# A nanobody on the helical face of ribosomal protein uS15

The surface covered by this nanobody ran across several helices of uS15, a protein of the bacterial small ribosomal subunit, and out to its C-terminal tail. Leucine, isoleucine and valine side chains lay among polar residues, with arginines and a lysine supplying positive charge.

The target sequence: MSQTAQLIKPVQRHANDTGSPESQVAILTSRITQTSAHCEANPNDNHSRRGLIGMVNRRNKLLKYLKASSQERYEALIKKLGLRK

The starting nanobody, a VHH of 124 residues: EVQLVESGGGLVQPGGSLRLSCAASGFFIIISNMSWVRQAPGKGLEWIGRITAIDIINYNPSLKSLVTISRDNSKNTLYLQMNSLRAEDTATYYCAKGREGADDYYDYGAMAYWGQGTTVTVSS

Predicted starting complex, target first:
Amino acid sequence: MSQTAQLIKPVQRHANDTGSPESQVAILTSRITQTSAHCEANPNDNHSRRGLIGMVNRRNKLLKYLKASSQERYEALIKKLGLRK
Amino acid sequence: EVQLVESGGGLVQPGGSLRLSCAASGFFIIISNMSWVRQAPGKGLEWIGRITAIDIINYNPSLKSLVTISRDNSKNTLYLQMNSLRAEDTATYYCAKGREGADDYYDYGAMAYWGQGTTVTVSS
């Protein structure tokens, strides 16, 4: 099972839901963790640093959109992914 | 190596405004929980507020109307905007990188890394 499929499955609203805000936030959260670890190990990799910032900005935009669309879905997602803290 | 350097303090008249900066290095503020804390002369530490990696901002209810926390992720810099300053806002202001913010919001406990502080004096 691909790493992407493992990240999406817990937040999928139905089997073909790979494009939902929830799925995209889950993927971004995993990739942010990976890229952060890479940037710590490679402090001079400015390309990866800029990529990290971009992914966090995209995740926050999706979260803002989700919150505006459904407060309930937003709160469930941030609780499930451990982002509320 | 984690470092936090506060700046922007100084003398300001009552009713004035001031923006403090906290330049971070050795880690990324965009993925971190960051806090502002102050200590008035002769007093204990007072938590001002925090911002999380997903832009959730929590403020000390006593200070909520007077302060605004923000950051510039491209500069890895945290900001504290303070308005309508009063003499009781005279303090040394610190930014801190926290591991867990929720159980220390009034007595921040074991925040892992602190800056040296910047001093704000509110006086006529």

All structures and binding outcomes here were computed predictions, and none was measured in an experiment. Numbering is sequential along each chain and follows no antibody scheme. A script made each candidate by mutating the parent sequence, meaning the best design up to that point.

## The CDR1 and CDR2 contacts

The first candidate was Phe28Trp, in the binder's CDR1 loop, where phenylalanine rested against target Cys39, Arg49 and Leu52. Compared with the parent sequence, its predicted binding was judged worse. The variant could not be placed confidently on the target, so there were no new contacts to inspect. Tryptophan's double ring may have been too bulky for the site.

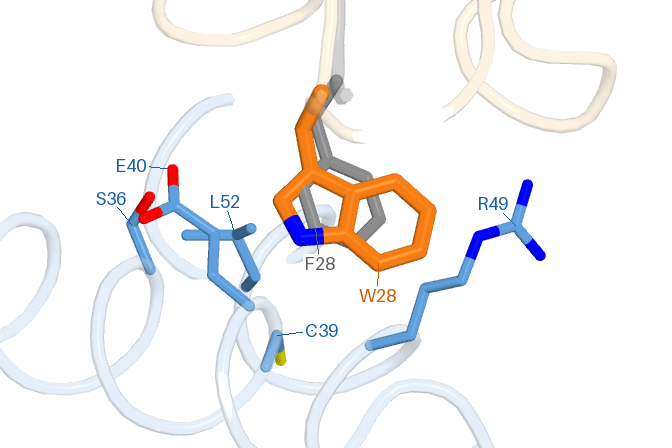
Phe28Trp, with the old side chain in gray, the new one in orange, and target residues including Cys39, Arg49 and Leu52 in blue. Only one of the repeated predictions is pictured each time, with dashes for its possible hydrogen bonds; the description keeps to bonds found in a majority of the models.

Ile54Leu changed a CDR2 residue that nestled against target Leu63, Ile78 and Leu83. When it was introduced, predicted binding declined, and no reliable binding geometry emerged. Leucine and isoleucine differ only in where they branch, which suggested that this hydrophobic patch was sensitive to shape.

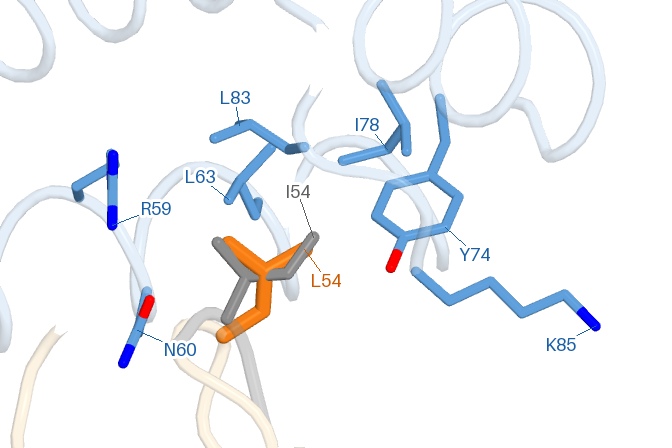
Ile54Leu, shown with target residues including Leu63, Ile78 and Leu83.

Ile30Val removed one carbon from a CDR1 side chain that lay on target Ile53 and Val56. The prediction was that this likely made a tighter binder, and Val30 entered the parent sequence. Valine kept the contact with target Val56 and met Leu52 in place of Ile53. The shorter side chain may have let the loop settle more comfortably on the helix.

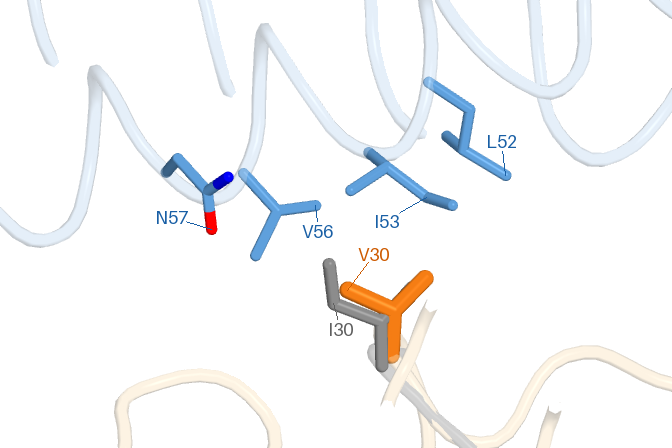
Ile30Val beside target Leu52, Ile53, Val56 and Asn57.

Ile54Val + Asp103Glu shortened the isoleucine on target Leu63, Ile78 and Leu83 and lengthened a CDR3 aspartate that grazed target Lys85. Predicted affinity dropped sharply, and the modelled complex was too uncertain to interpret. Valine may have underfilled the hydrophobic patch, although neither mutation was tried alone.

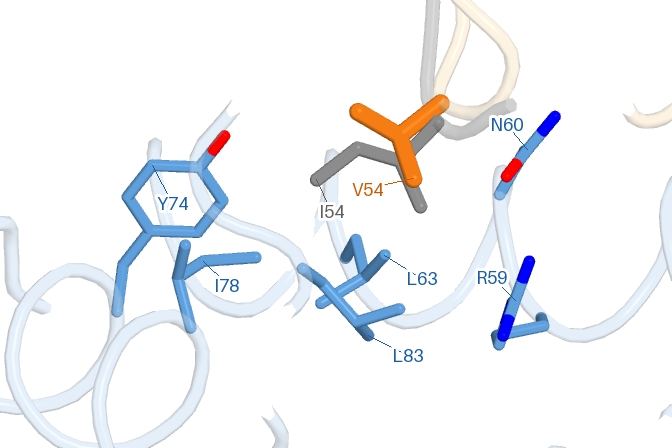
Ile54Val, with target Leu63, Tyr74, Ile78 and Leu83 among the residues drawn.

Phe28Asp put a small acid in place of the ring that touched target Cys39, Arg49 and Leu52. The modelling suggested a far less potent binder, with no dependable placement. Even with an arginine nearby, aspartate probably could not repay the loss of hydrophobic contact and the cost of shedding water from its charge.

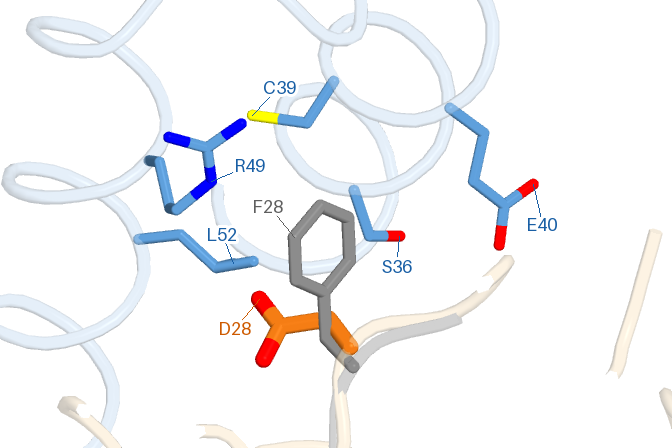
The Phe28Asp variant laid onto the earlier design's pose, near target Cys39, Glu40, Arg49 and Leu52.

Phe28Trp + Ile31Leu enlarged that same ring and altered a CDR1 residue that only brushed target Ile32, Ser36, Leu52 and Val56. With both mutations made, binding was expected to be poorer. The binder again had no convincing position, so Leu31 apparently did not compensate for the tryptophan.

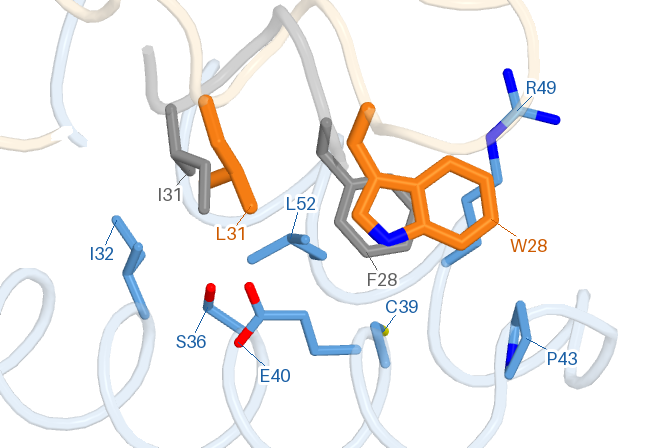
Phe28Trp + Ile31Leu, with target residues including Ile32, Ser36, Cys39, Arg49 and Leu52.

## Around the target's C-terminal tail

Ala53His changed a small CDR2 residue that lay just within reach of target Val56, Arg59 and Asn60. Set against the parent sequence, its computed binding was judged better, and His53 was carried forward alongside Val30.

The histidine formed hydrogen bonds to target Arg59 and to the backbone of target Leu83 and Lys85, and it also leaned on Leu83. Its ring can both donate and accept hydrogen bonds, which plausibly suited a spot between helix and tail. The gain came even though binder Ile54 lost its contact with target Ile78.

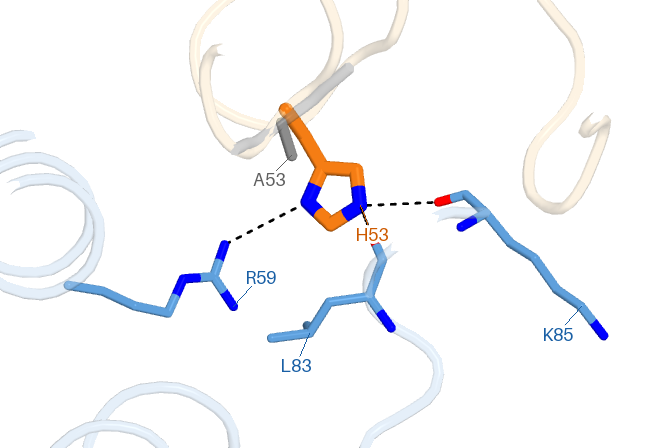
Ala53His with target Arg59, Leu83 and Lys85.

Gly101Trp placed a large ring at a CDR3 glycine that skimmed target Lys85. When it was introduced, predicted binding fell steeply. The tryptophan found no lasting contact with the target. Glycine permits backbone conformations that other residues resist, so the mutation may have distorted the loop.

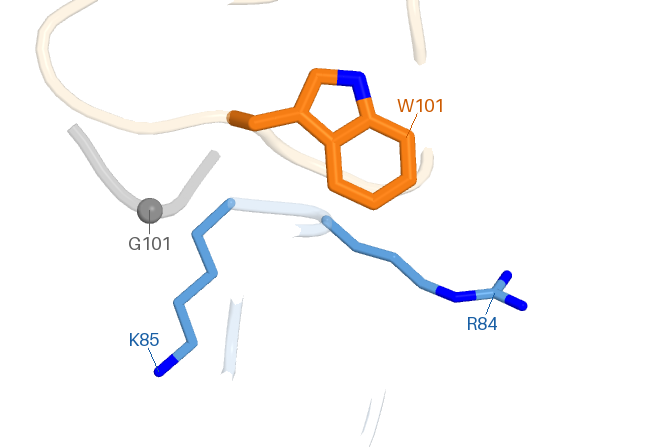
Gly101Trp near target Arg84 and Lys85, with the old binder laid onto the new pose.

His53Asp + Arg99Tyr replaced the histidine linking target Arg59 to the tail, together with a CDR3 arginine that had no consistent target partner. The pair was predicted to make a much looser binder. Asp53 formed a salt bridge with target Arg59 and a backbone hydrogen bond to target Asn60, while Tyr99 stayed unengaged. However, position 53 lost its tail contacts, and binder Val30 lost target Ile53. Those losses may have outweighed the salt bridge, though an indirect effect of Tyr99 could not be excluded.

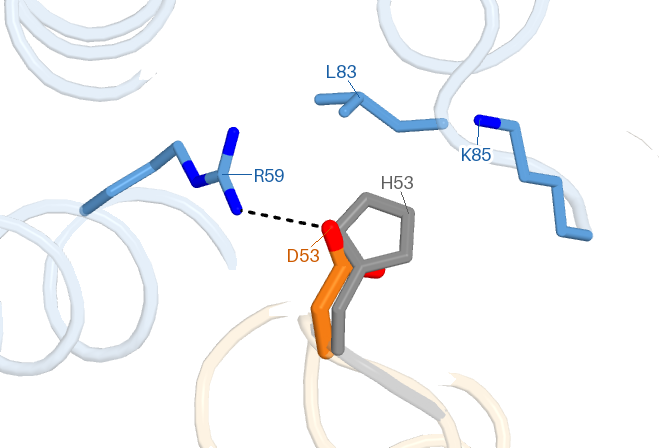
His53Asp with target Arg59, Leu83 and Lys85.

## Across the helical face

Phe28Leu + Ile29Phe changed the ring on target Cys39, Arg49 and Leu52, plus a CDR1 neighbor with no regular target contact. Predicted affinity went up, and both mutations joined the parent sequence.

Leu28 kept target Cys39 and Leu52 and exchanged Arg49 for Ser36 and Glu40, while Phe29 made no stable contact. In CDR2, His53 gained a backbone hydrogen bond to target Asn60 but lost both interactions with target Leu83, and binder Asp55 lost its hydrogen bond to that same asparagine. A compact leucine may have fitted the helices better than a ring, but Phe29 could also have helped by shaping the loop.

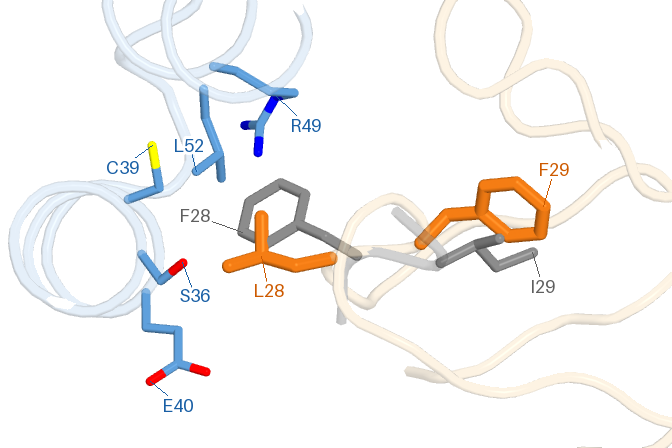
Phe28Leu + Ile29Phe beside target Ser36, Cys39, Glu40, Arg49 and Leu52.

Val30Met + Asp55Gln lengthened the valine, which by then sat on target Leu52, Ile53 and Val56, and neutralized a CDR2 aspartate in faint contact with target Asn60. The prediction pointed to much less potent binding and offered no trustworthy arrangement of the complex. Crowding by methionine would fit the earlier preference for valine over isoleucine, but the glutamine might have contributed too.

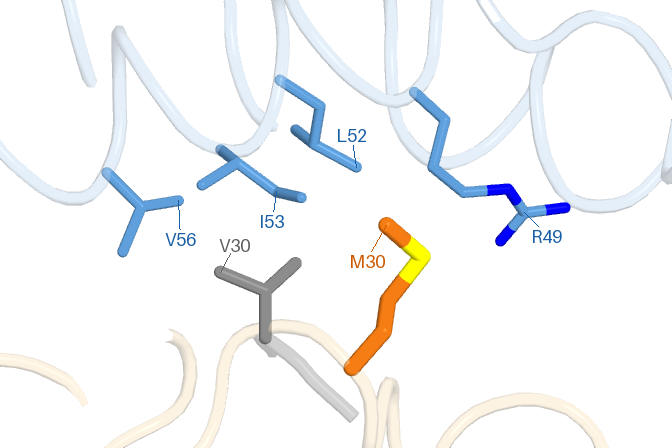
Val30Met with target Arg49, Leu52, Ile53 and Val56.

Ile54Tyr brought an aromatic ring to the position where isoleucine once more touched target Leu63, Ile78 and Leu83. With this mutation made, binding was expected to be poorer. Tyrosine lay against target Arg59 and Leu83, giving up Leu63 and Ile78, while binder Asp55 picked up contact with target Asn60. The long, flat side chain probably could not occupy the patch as isoleucine had.

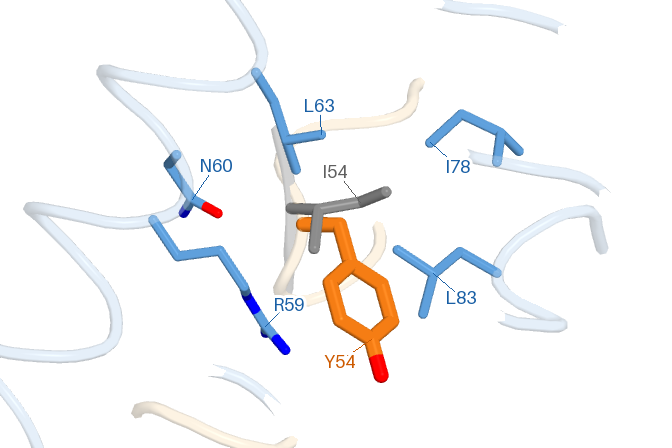
Ile54Tyr among target Arg59, Asn60, Leu63, Ile78 and Leu83.

## The rim and the central helix

Arg50Tyr replaced a CDR2 arginine that only just reached target Arg84. Against the parent sequence, its predicted binding was judged about equivalent, and it was not kept. Tyr50 had no persistent target contact, although binder Tyr105 gained a hydrogen bond to the backbone of target Arg84. Any repulsion between the two arginines had apparently cost little.

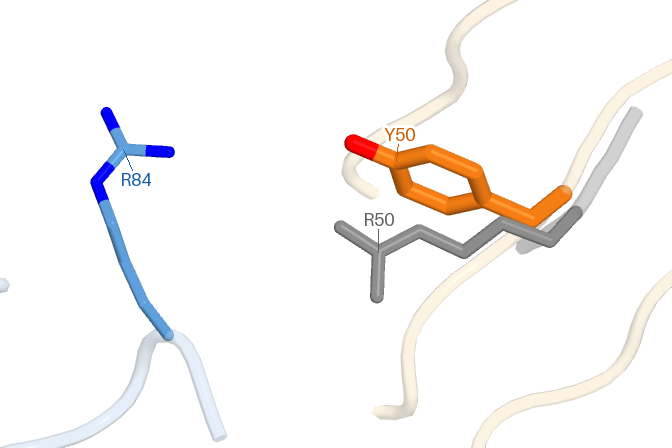
Arg50Tyr near target Arg84.

Ile31Leu + Asn33Gln altered two lightly engaged CDR1 residues, the first near target Ile32, Ser36, Glu40 and Val56 and the second near target Lys85. When they were introduced, modelled binding held roughly steady, and the parent sequence stayed unchanged. Leu31 settled against target Leu52, Gln33 had no firm partner, and binder Thr52 gained contact with target Lys85. The added contacts brought no evident net benefit.

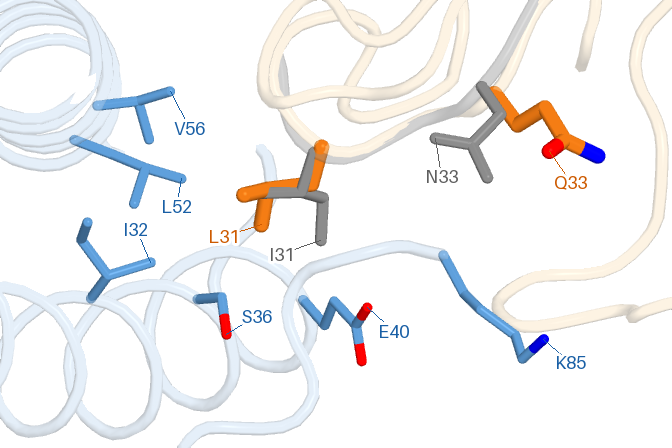
Ile31Leu + Asn33Gln, with target residues including Ile32, Leu52, Val56 and Lys85.

Val30Ile + Ile56Asn restored isoleucine at the position facing target Leu52, Ile53 and Val56, and changed a CDR2 isoleucine that grazed target Tyr74. Together they were predicted to make a far looser binder. Ile30 touched the same three residues as valine, and binder Asn56 gained a hydrogen bond to target Tyr74, so the contacts did not explain the drop. Undoing the earlier Ile30Val gain may have accounted for part of it.

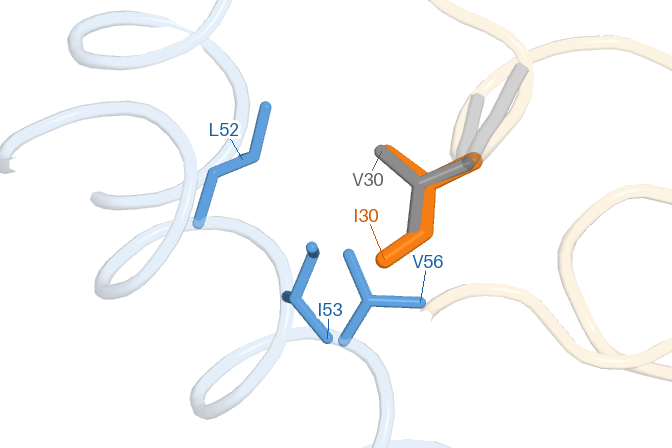
Val30Ile against target Leu52, Ile53 and Val56.

Arg50Leu put an aliphatic side chain in place of the arginine that brushed target Arg84. Computed affinity was essentially flat, and the mutation was not retained. Leu50 did not engage the target consistently, while binder His53 regained its hydrogen bond to the backbone of target Leu83. As with tyrosine, the position seemed too peripheral to matter much.

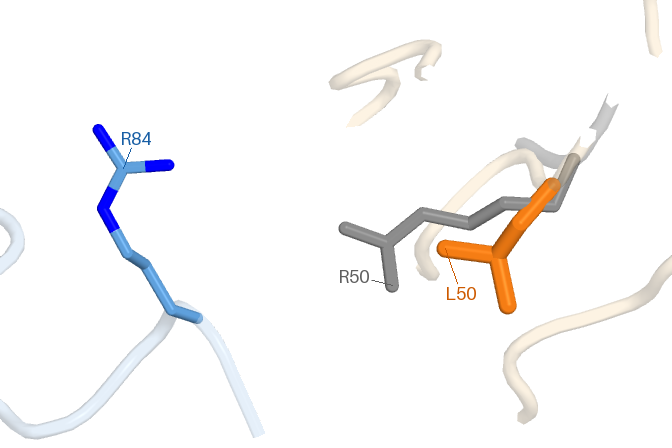
Arg50Leu near target Arg84.

## The whole interface

The best design carried Phe28Leu + Ile29Phe + Ile30Val + Ala53His. It was predicted to bind far better than the starting nanobody, with moderate confidence in the modelled interface.

Its sequence: EVQLVESGGGLVQPGGSLRLSCAASGFLFVISNMSWVRQAPGKGLEWIGRITHIDIINYNPSLKSLVTISRDNSKNTLYLQMNSLRAEDTATYYCAKGREGADDYYDYGAMAYWGQGTTVTVSS

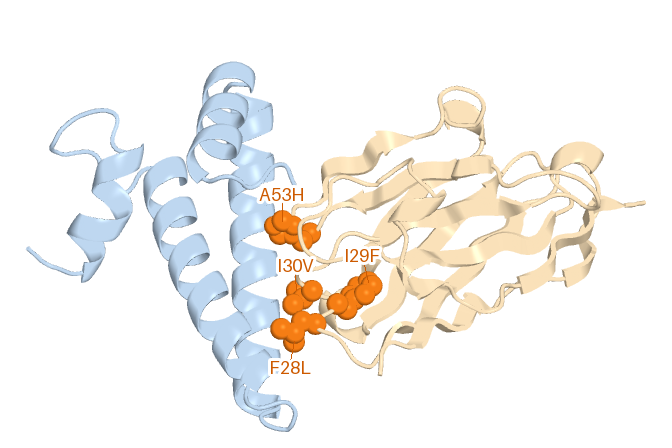
The final complex, with the target in pale blue, the binder in pale orange, and side chains that differ from the start as orange spheres.

Binder positions 28, 30, 53 and 54 carried this interface, joined by a hydrogen bond from framework Asn73 to target Asn57 that no candidate tested. At three of them, the predictions favored compact, branched hydrophobic side chains. Leucine at 28, introduced together with Phe29, covered target Ser36, Cys39, Glu40 and Leu52. Valine at 30 suited target Leu52, Ile53 and Val56, and isoleucine at 54 matched target Leu63, Ile78 and Leu83. At 53 the predictions favored histidine, although its partners shifted between designs and its clearest final contact was a backbone hydrogen bond to target Asn60.

The predictions disfavored tryptophan or aspartate at binder position 28, leucine or tyrosine at 54, and tryptophan in place of Gly101. Candidates with a larger residue at 30, aspartate at 53 or valine at 54 also fared much worse, though each carried a second mutation. Changes at 31, 33 and 50 made little difference. Overall, the modelled target rewarded a close match of size and shape on its hydrophobic patches, and an extra hydrogen bond or salt bridge was no guarantee of better predicted binding.